The target is a bacterial toxin: MYEWDEDKEARNRAKHRIGFSSVWQFEWDTAVYERDDRYDYGEERFRAFGYIGERPFCLVYTPRGENLRIISLRPMHEKEARRYGISKR

The starting binder is an antibody Fv: VH: QVQLVQSGAEVKKPGASVKVSCKASGYTFNNFTISWVRQAPGQGIEWMGWIMANNGLANYAQKVQGRVTMTTDRSTSTAYMDLRSLRSDDTAVYYCARFGFAINVPPGSPELMAVWGQGTTVTVSS VL: DVVMTQSPLSLPVTLGQPASISCRSSQSVTDSNGNSYLNWFQQRPGQSPRRLIYKERRDPSGVPDRFSGSGSGTDFTLKISRVEAEDVGFYYCMQSFQTRYTFGGGTKVEIK

The predicted pose of the binder on its target:
């Protein structure tokens, strides 16, 4: 089950032109996963790199009870997609 | 019917390791986390960690960080908890349980019910 | 880690009467949407624990409606509207707001 802060969702939609509800189409079974250690967020965060349709995305999330809290969702850059072995299909 | 069935009791010496298995059935294993908890004789419940079945990423309690490894085998729908460098205060009943987060499960779904294994007694004595 | 403090440690109860158990967390376990990630578990003598309550809802496993949870922020209560003999055992709260879950120390419920 997915949840999010509506203000963060609006900012993500403005910045990246995708809403968090698109996460229901995210392909978890073929995604590449890692811990998100880029900053000290004060909480553990995770990244998943995977497809929505034919396009690769970076999804940042954190668990909350039975839910996954969606923090950001953006298209992957070409260099990033090559680094993780995920390209447009 | 949703079930978690654990491996049998173990007796170990200090310094050894133990690996407890937890076979899941009756649900989509990859959509859920498995938590491991333990309960020492006469004591409360202590959470040890969880593992996401779909990707193998785990999060561990601070007290056991560095001594525990949690893994899954998606082909057999089995979760494992490996505890190393055993001490006498690791003597406990160890449980696997499904009560953490899930992917692709609607809110209010009956699939969100918590399910527990029967427990595995691990005794550490010299 | 979030510290969970239960009270009382021991709760003698009378059959047919209400009972309450308190749980306090060292920091809020309620999100900005008002969801409280506070769980209640019951453990009968000699059995595995079972979940009674999560997010103020009864677990879908057929938990009787005499059990209810309430609270927000840092203060939470499990209520049993009419105690039955089968309710004897230990009760634990647990927060799942943080990725490292923590249990309360437990409350023993026993018949007077």
């Amino acid at each position: 089950m997915y949840e999010w802060d509506e203000d963060k969702e609006a900012r993500n939609r403005a910045k990246h032109r995708i809403g968090f509800s698109s996460v229901w189409q995210f392909e978890w079974d073929t995604a590449v996963y890692e811990r998100d250690d880029r900053y000290d967020y004060g909480e553990e965060r995770f990244r998943a790199f995977g497809y929505i349709g034919e396009r690769p995305f970076c999804l940042v999330y954190t668990p909350r009870g039975e839910n996954l809290r969606i923090i950001s969702l953006r298209p992957m850059h070409e260099k990033e997609a090559r680094r993780y072995g995920i390209s447009k299909r | 019917q949703v079930q978690l069935v654990q491996s049998g009791a173990e007796v170990k010496k200090p310094g050894a390791s133990v690996k407890v298995s937890c076979k899941a059935s009756g649900y989509t294993f990859n959509n859920f986390t498995i938590s491991w908890v333990r309960q020492a004789p006469g004591q409360g419940i202590e959470w040890m960690g969880w593992i996401m079945a779909n990707n193998g990423l785990a999060n561990y309690a601070q007290k056991v960080q560095g001594r525990v490894t949690m893994t899954t085998d998606r082909s057999t729908s089995t979760a494992y908890m490996d505890l190393r460098s055993l001490r006498s205060d690791d003597t406990a009943v160890y449980y696997c349980a499904r009560f953490g987060f899930a992917i692709n499960v609607p809110p209010g779904s009956p699939e969100l019910m918590a399910v527990w294994g029967q427990g595995t007694t691990v005794t550490v004595s010299s | 880690d979030v510290v969970m403090t239960q009270s009382p440690l021991s709760l003698p109860v009378t059959l047919g009467q209400p009972a309450s158990i308190s749980c306090r967390s060292s920091q809020s376990v309620t999100d900005s949407n008002g969801n409280s990630y506070l769980n209640w578990f019951q453990q009968r003598p000699g059995q595995s624990p079972r979940r009674l309550i999560y997010k103020e809802r009864r677990d879908p496993s057929g938990v009787p409606d005499r059990f209810s949870g309430s609270g927000s922020g840092t203060d939470f209560t499990l209520k049993i509207s009419r105690v039955e003999a089968e309710d004897v055992g230990f009760y634990y709260c647990m927060q799942s707001f943080q990725t490292r879950y923590t249990f309360g120390g437990g409350t023993k419920v026993e018949i007077k």

The site centers on the toxin's P63 to L68 turn, which sits between CDR-H3 and the light chain. CDR-H2 covers the neighboring strand residues Y33, R35 and F46, while CDR-H3 also reaches M1 and W28. Antibody residues carry H: or L: for the heavy or light chain and are numbered sequentially along each, and unprefixed residues belong to the toxin. All the structures and binding effects here are computed predictions, not measurements.

## Mutant 1: L:S96Y

L:S96 in CDR-L3 makes a backbone-to-backbone hydrogen bond with G65. With tyrosine there, predicted affinity is higher than for the starting design, and this mutant becomes the current lead.

The backbone bond survives, the ring lies against G65, and the tyrosine hydrogen bonds to E66. A fuller grip on the turn probably outweighs the loss of L:N33's hydrogen bond to the W4 backbone.

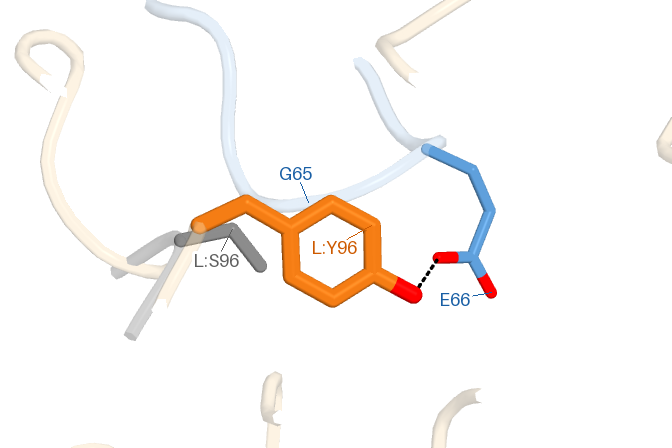
L:S96Y beside G65 and E66, with the old side chain gray, the new one orange and toxin residues blue. Dashes in these pictures mark polar contacts in a single prediction; some don't hold up in repeat predictions, and the text doesn't count them.

## Mutant 2: H:N54Q

H:N54 in CDR-H2 hydrogen bonds to Y33. For the glutamine mutant, modelled binding strength holds about steady, so the current lead stays.

The longer amide rests against W28 and hydrogen bonds to its backbone and to D29. The Y33 bond and H:L57's contact with E34 disappear, suggesting an even trade.

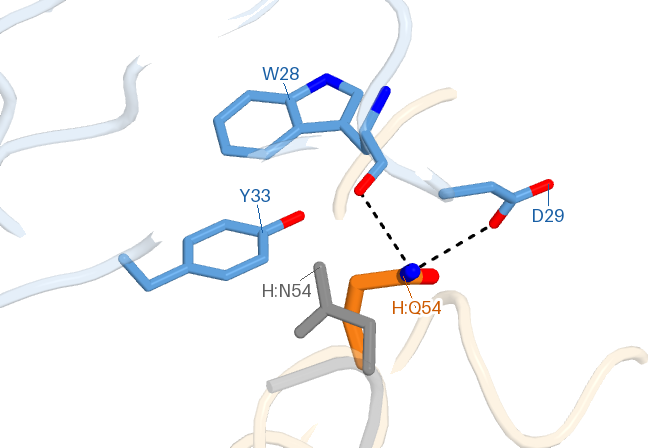
H:N54Q with W28, D29 and Y33.

## Mutant 3: H:P107Y

H:P107 in CDR-H3 lies against M1. From what the model says, tyrosine likely has little effect on binding, and it is not kept.

The new ring also meets M1, while H:L57 loses contact with Y33. The extra bulk seems to find no new partner.

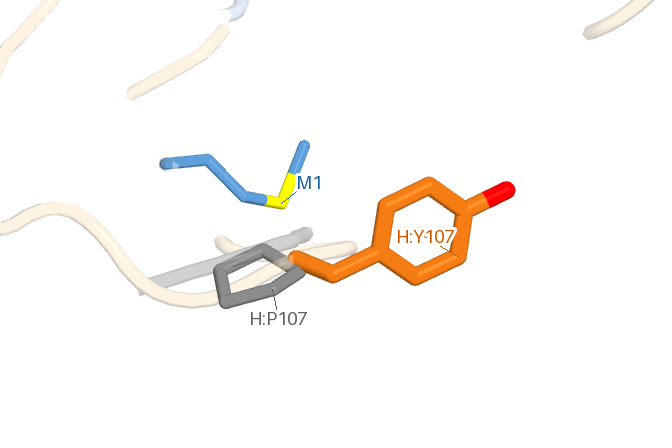
H:P107Y beside M1.

## Mutant 4: L:T99S

L:T99 in CDR-L3 contacts E44 and P63. Computed against the current lead, serine comes out negative for binding and is dropped.

It keeps E44 but loses P63, although H:N59 now leans on E44. Threonine's methyl group likely provides useful nonpolar contact with the proline ring.

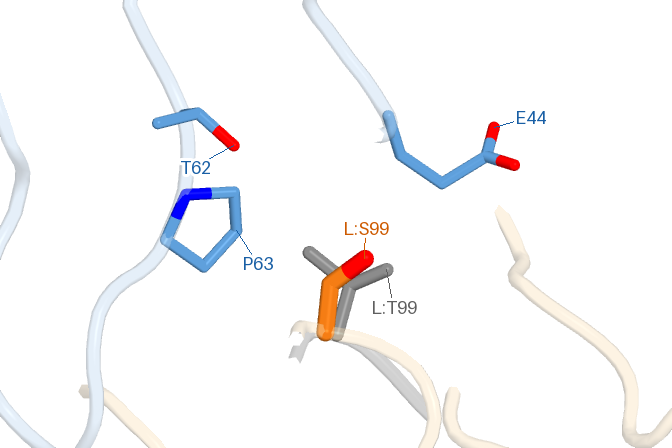
L:T99S with E44, T62 and P63.

## Mutant 5: H:N54I

This mutation replaces H:N54, the hydrogen-bond partner of Y33, with a branched hydrocarbon. With isoleucine in place, the antibody is predicted to bind about the same, so asparagine stays.

Isoleucine gives up the bond and settles against W28 and D29. As with glutamine, one set of contacts apparently substitutes for another.

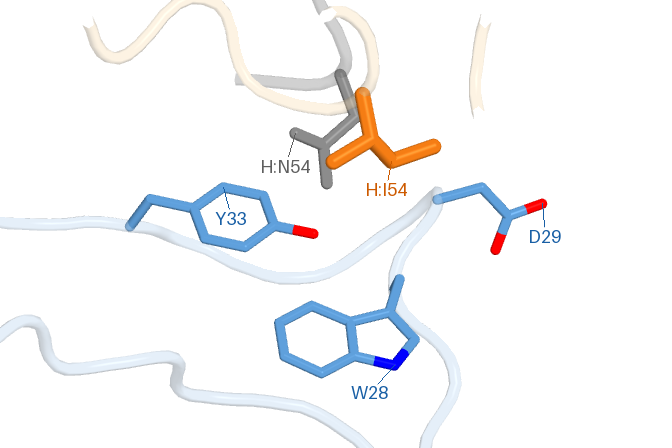
H:N54I with W28, D29 and Y33.

## Mutant 6: H:F101T

H:F101 in CDR-H3 rests on P63, E66 and L68. The predicted effect of threonine is roughly neutral for binding, and it is not adopted.

Threonine keeps E66 and L68 and hydrogen bonds to the G65 backbone through both its own backbone and its side chain. Those bonds may offset its lost P63 contact, along with the lost packing of H:L57 on Y33, L:Y54 on E66 and L:T99 on P63.

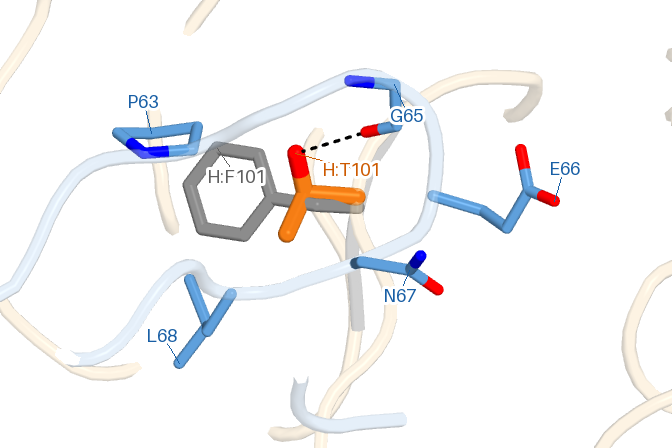
H:F101T with P63, G65, E66, N67 and L68.

## Mutant 7: H:L57F

H:L57 in CDR-H2 covers Y33, E34 and F46. With phenylalanine, predicted affinity is similar to that of the current lead, which stands.

The ring keeps those neighbors and adds R35, and H:M52 picks up Y61. Leucine may already bury the useful part of this patch.

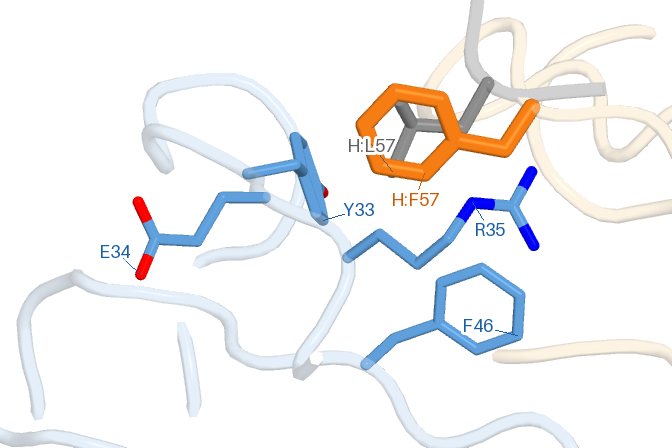
H:L57F with Y33, E34, R35 and F46.

## Mutant 8: H:P106S and L:Y101S

H:P106 in CDR-H3 only grazes M1, and L:Y101 in CDR-L3 just brushes G65. For the double serine mutant, predicted binding strength shrinks sharply, and the pair is dropped.

Neither serine holds a consistent toxin contact, and the antibody docks differently. Proline stiffens a loop and tyrosine can brace its neighbors, so lost loop support is plausible, but neither mutation can be blamed individually.

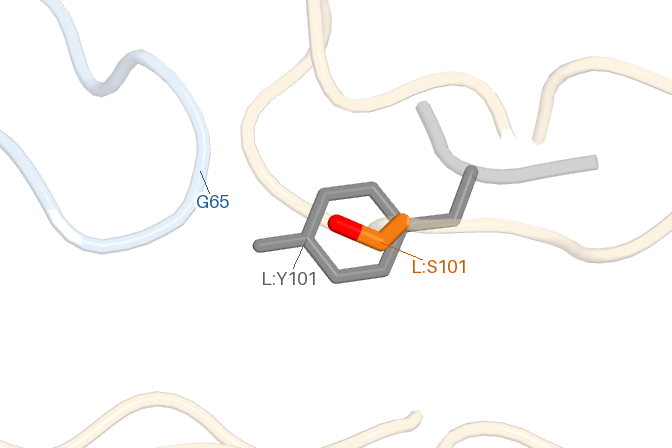
L:Y101S beside G65.

## Mutant 9: H:L112D

H:L112 in CDR-H3 touches M1 in the current lead. The model says aspartate likely diminishes binding greatly, so leucine stays.

No reliable bound arrangement emerges, leaving the new contacts unknown. Aspartate removes a nonpolar surface and probably puts a negative charge near E66, which this leucine touches in the starting design.

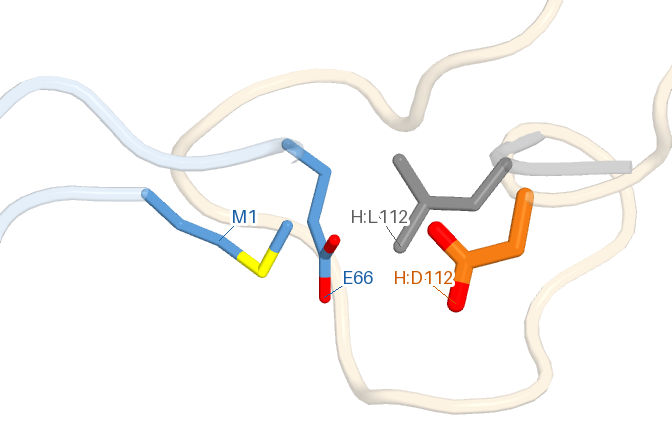
H:L112D laid onto the current lead's pose, with M1 and E66.

## Mutant 10: H:N55L and H:P107M

H:N55 in CDR-H2 sits against Y33, and H:P107 against M1. Computed against the current lead, the pair is negative for binding and is discarded.

Leucine keeps Y33 and adds Y61, but methionine only skims M1 and N67. Packing against E66 passes from L:K55 to L:Y96. A looser hold on M1 could contribute, though neither mutation is tested alone.

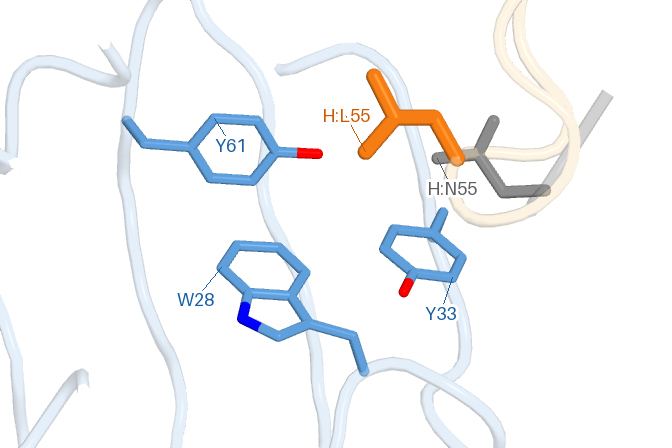
H:N55L with W28, Y33 and Y61.

## Mutant 11: H:G100H

H:G100 in CDR-H3 makes only glancing contact with G65 and E66. With histidine in place, the antibody is expected to bind far worse, so glycine stays.

The complex cannot be modelled with confidence. There may be no room for a ring here, or the loop may need backbone angles that favor glycine.

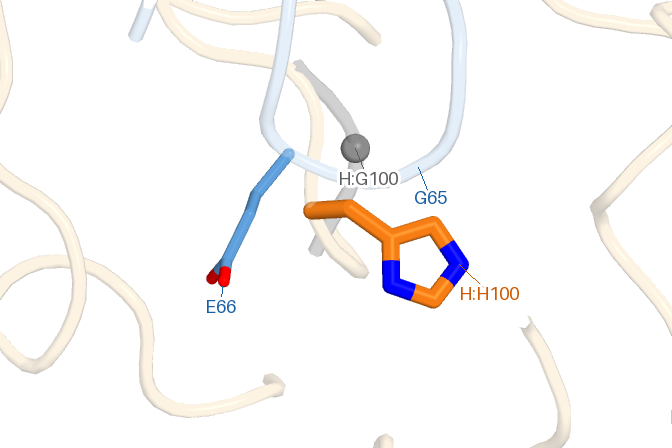
H:G100H with G65 and E66.

## Mutant 12: L:R58P

L:R58 in CDR-L2 has no lasting contact with the toxin. The computed effect of proline is about neutral for binding, and the current lead is unchanged.

Proline makes no lasting contact either, though nearby L:K55 stops packing against E66. The position probably lies too far from the site to matter much.

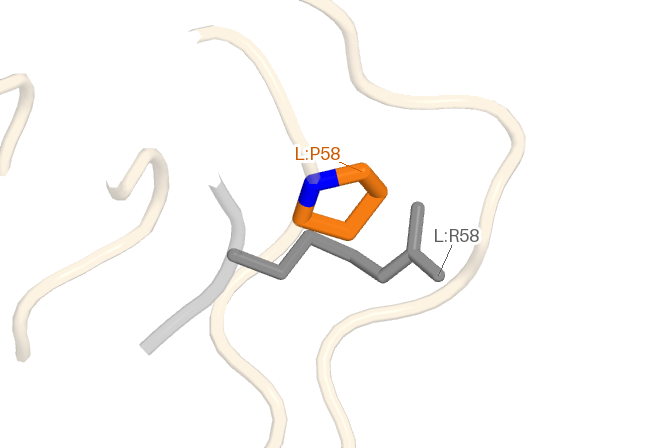
L:R58P, with no toxin residue near enough to draw.

## Mutant 13: H:G100V

H:G100, at the fringe of G65 and E66, now becomes valine. Predicted affinity is far lower than for the current lead, and the mutation is rejected.

The model finds no dependable placement on the toxin. Since a polar ring and a smaller hydrocarbon both fare badly, space or backbone geometry is a likelier cause than polarity.

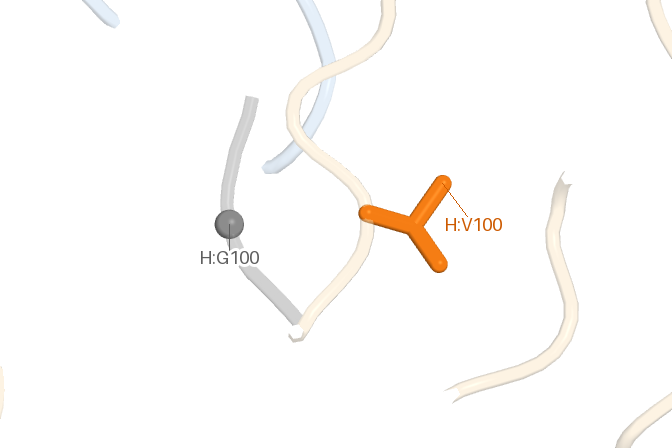
H:G100V laid onto the current lead's pose, with no toxin residue near enough to draw.

## Mutant 14: H:I103M and H:P106V

In CDR-H3, H:I103 nestles against W28 and L68, while H:P106 lightly touches M1. For this pair, modelled binding strength falls steeply, and neither mutation is kept.

The bound structure is too uncertain for contacts to explain why. Both mutants that replace H:P106 suffer, hinting that it shapes the loop, but each carries a second mutation.

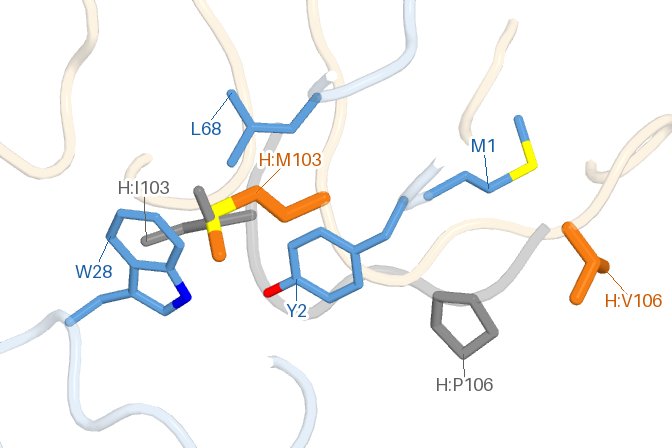
H:I103M and H:P106V with M1, Y2, W28 and L68.

## Mutant 15: H:N59I

H:N59 in CDR-H2 scarcely reaches R35 and E44. From what the model says, isoleucine likely enhances binding, and it joins L:S96Y in the current lead.

Isoleucine fits against E44 and F46, and L:R100 gains a salt bridge to E44, while L:T99 loses P63. A hydrocarbon suits the F46 ring and the nonpolar stem of E44, so better burial and the new charge pair may both help.

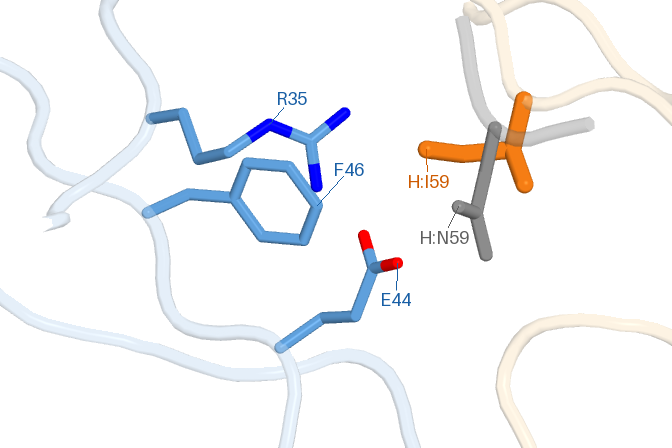
H:N59I with R35, E44 and F46.

## Mutant 16: H:F101Y and L:T99V

H:F101 contacts P63, E66 and L68, while L:T99 now touches only E44. Computed against the current lead, the pair is positive for binding, and both mutations are kept.

Tyrosine retains the phenylalanine's partners, and valine reaches both E44 and P63. Elsewhere, H:P107 meets W24 and L:Y37 hydrogen bonds to N67. H:I103 loses L68, and the hydrogen bonds from H:A102 to M1 and H:N104 to Y2 disappear. Restored nonpolar contact with P63 would fit the L:T99S result, but the credit cannot be divided between the two mutations.

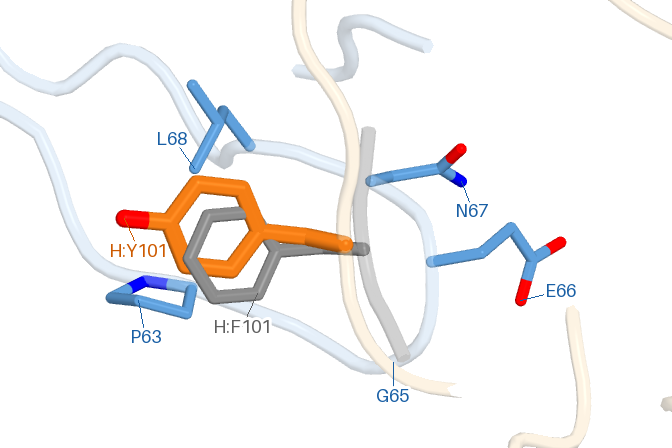
H:F101Y with P63, G65, E66, N67 and L68.

## The resulting design

The best design overall carries L:S96Y, H:N59I, H:F101Y and L:T99V: VH: QVQLVQSGAEVKKPGASVKVSCKASGYTFNNFTISWVRQAPGQGIEWMGWIMANNGLAIYAQKVQGRVTMTTDRSTSTAYMDLRSLRSDDTAVYYCARFGYAINVPPGSPELMAVWGQGTTVTVSS VL: DVVMTQSPLSLPVTLGQPASISCRSSQSVTDSNGNSYLNWFQQRPGQSPRRLIYKERRDPSGVPDRFSGSGSGTDFTLKISRVEAEDVGFYYCMQYFQVRYTFGGGTKVEIK

Its interface is modelled with confidence, and it is predicted to bind far better than the starting antibody.

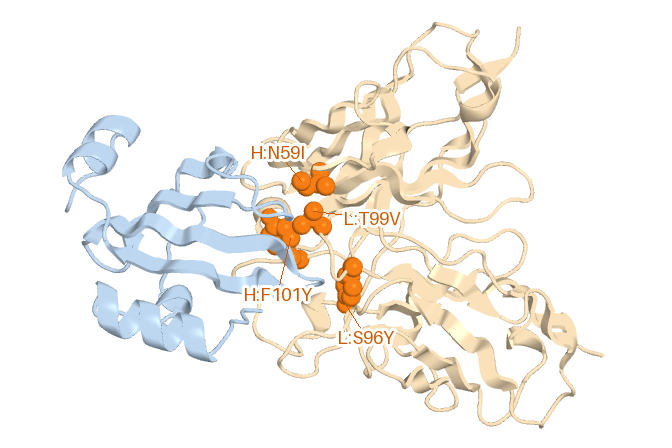
The whole final complex, with the toxin pale blue, the antibody pale orange and side chains that differ from the start as orange spheres.

## What this toxin wants from a binder

The predictions favor aromatic side chains around the P63 to L68 turn. L:Y96 combines packing on G65 with a hydrogen bond to E66, L:Y37 and L:F97 flank R64, and H:Y101 covers P63, E66 and L68, although threonine there can match the original phenylalanine. Basic side chains complement the nearby acids, with L:K55 paired to E66 and L:R100 to E44.

Over E44, F46 and P63, the predictions favor nonpolar cover from H:W50, H:L57, H:I59 and L:V99. Extra contacts alone are not enough, as a larger ring at H:L57 or H:P107 and new partners for H:N54 bring no clear predicted gain.

They argue against trimming light-chain position 99 to serine, putting an acid at H:L112, adding bulk at H:G100 or combining H:N55L with H:P107M. On the less direct evidence of paired mutations, they also favor keeping H:I103, H:P106 and L:Y101. Residues that hardly touch the toxin may still hold the binding loops in shape.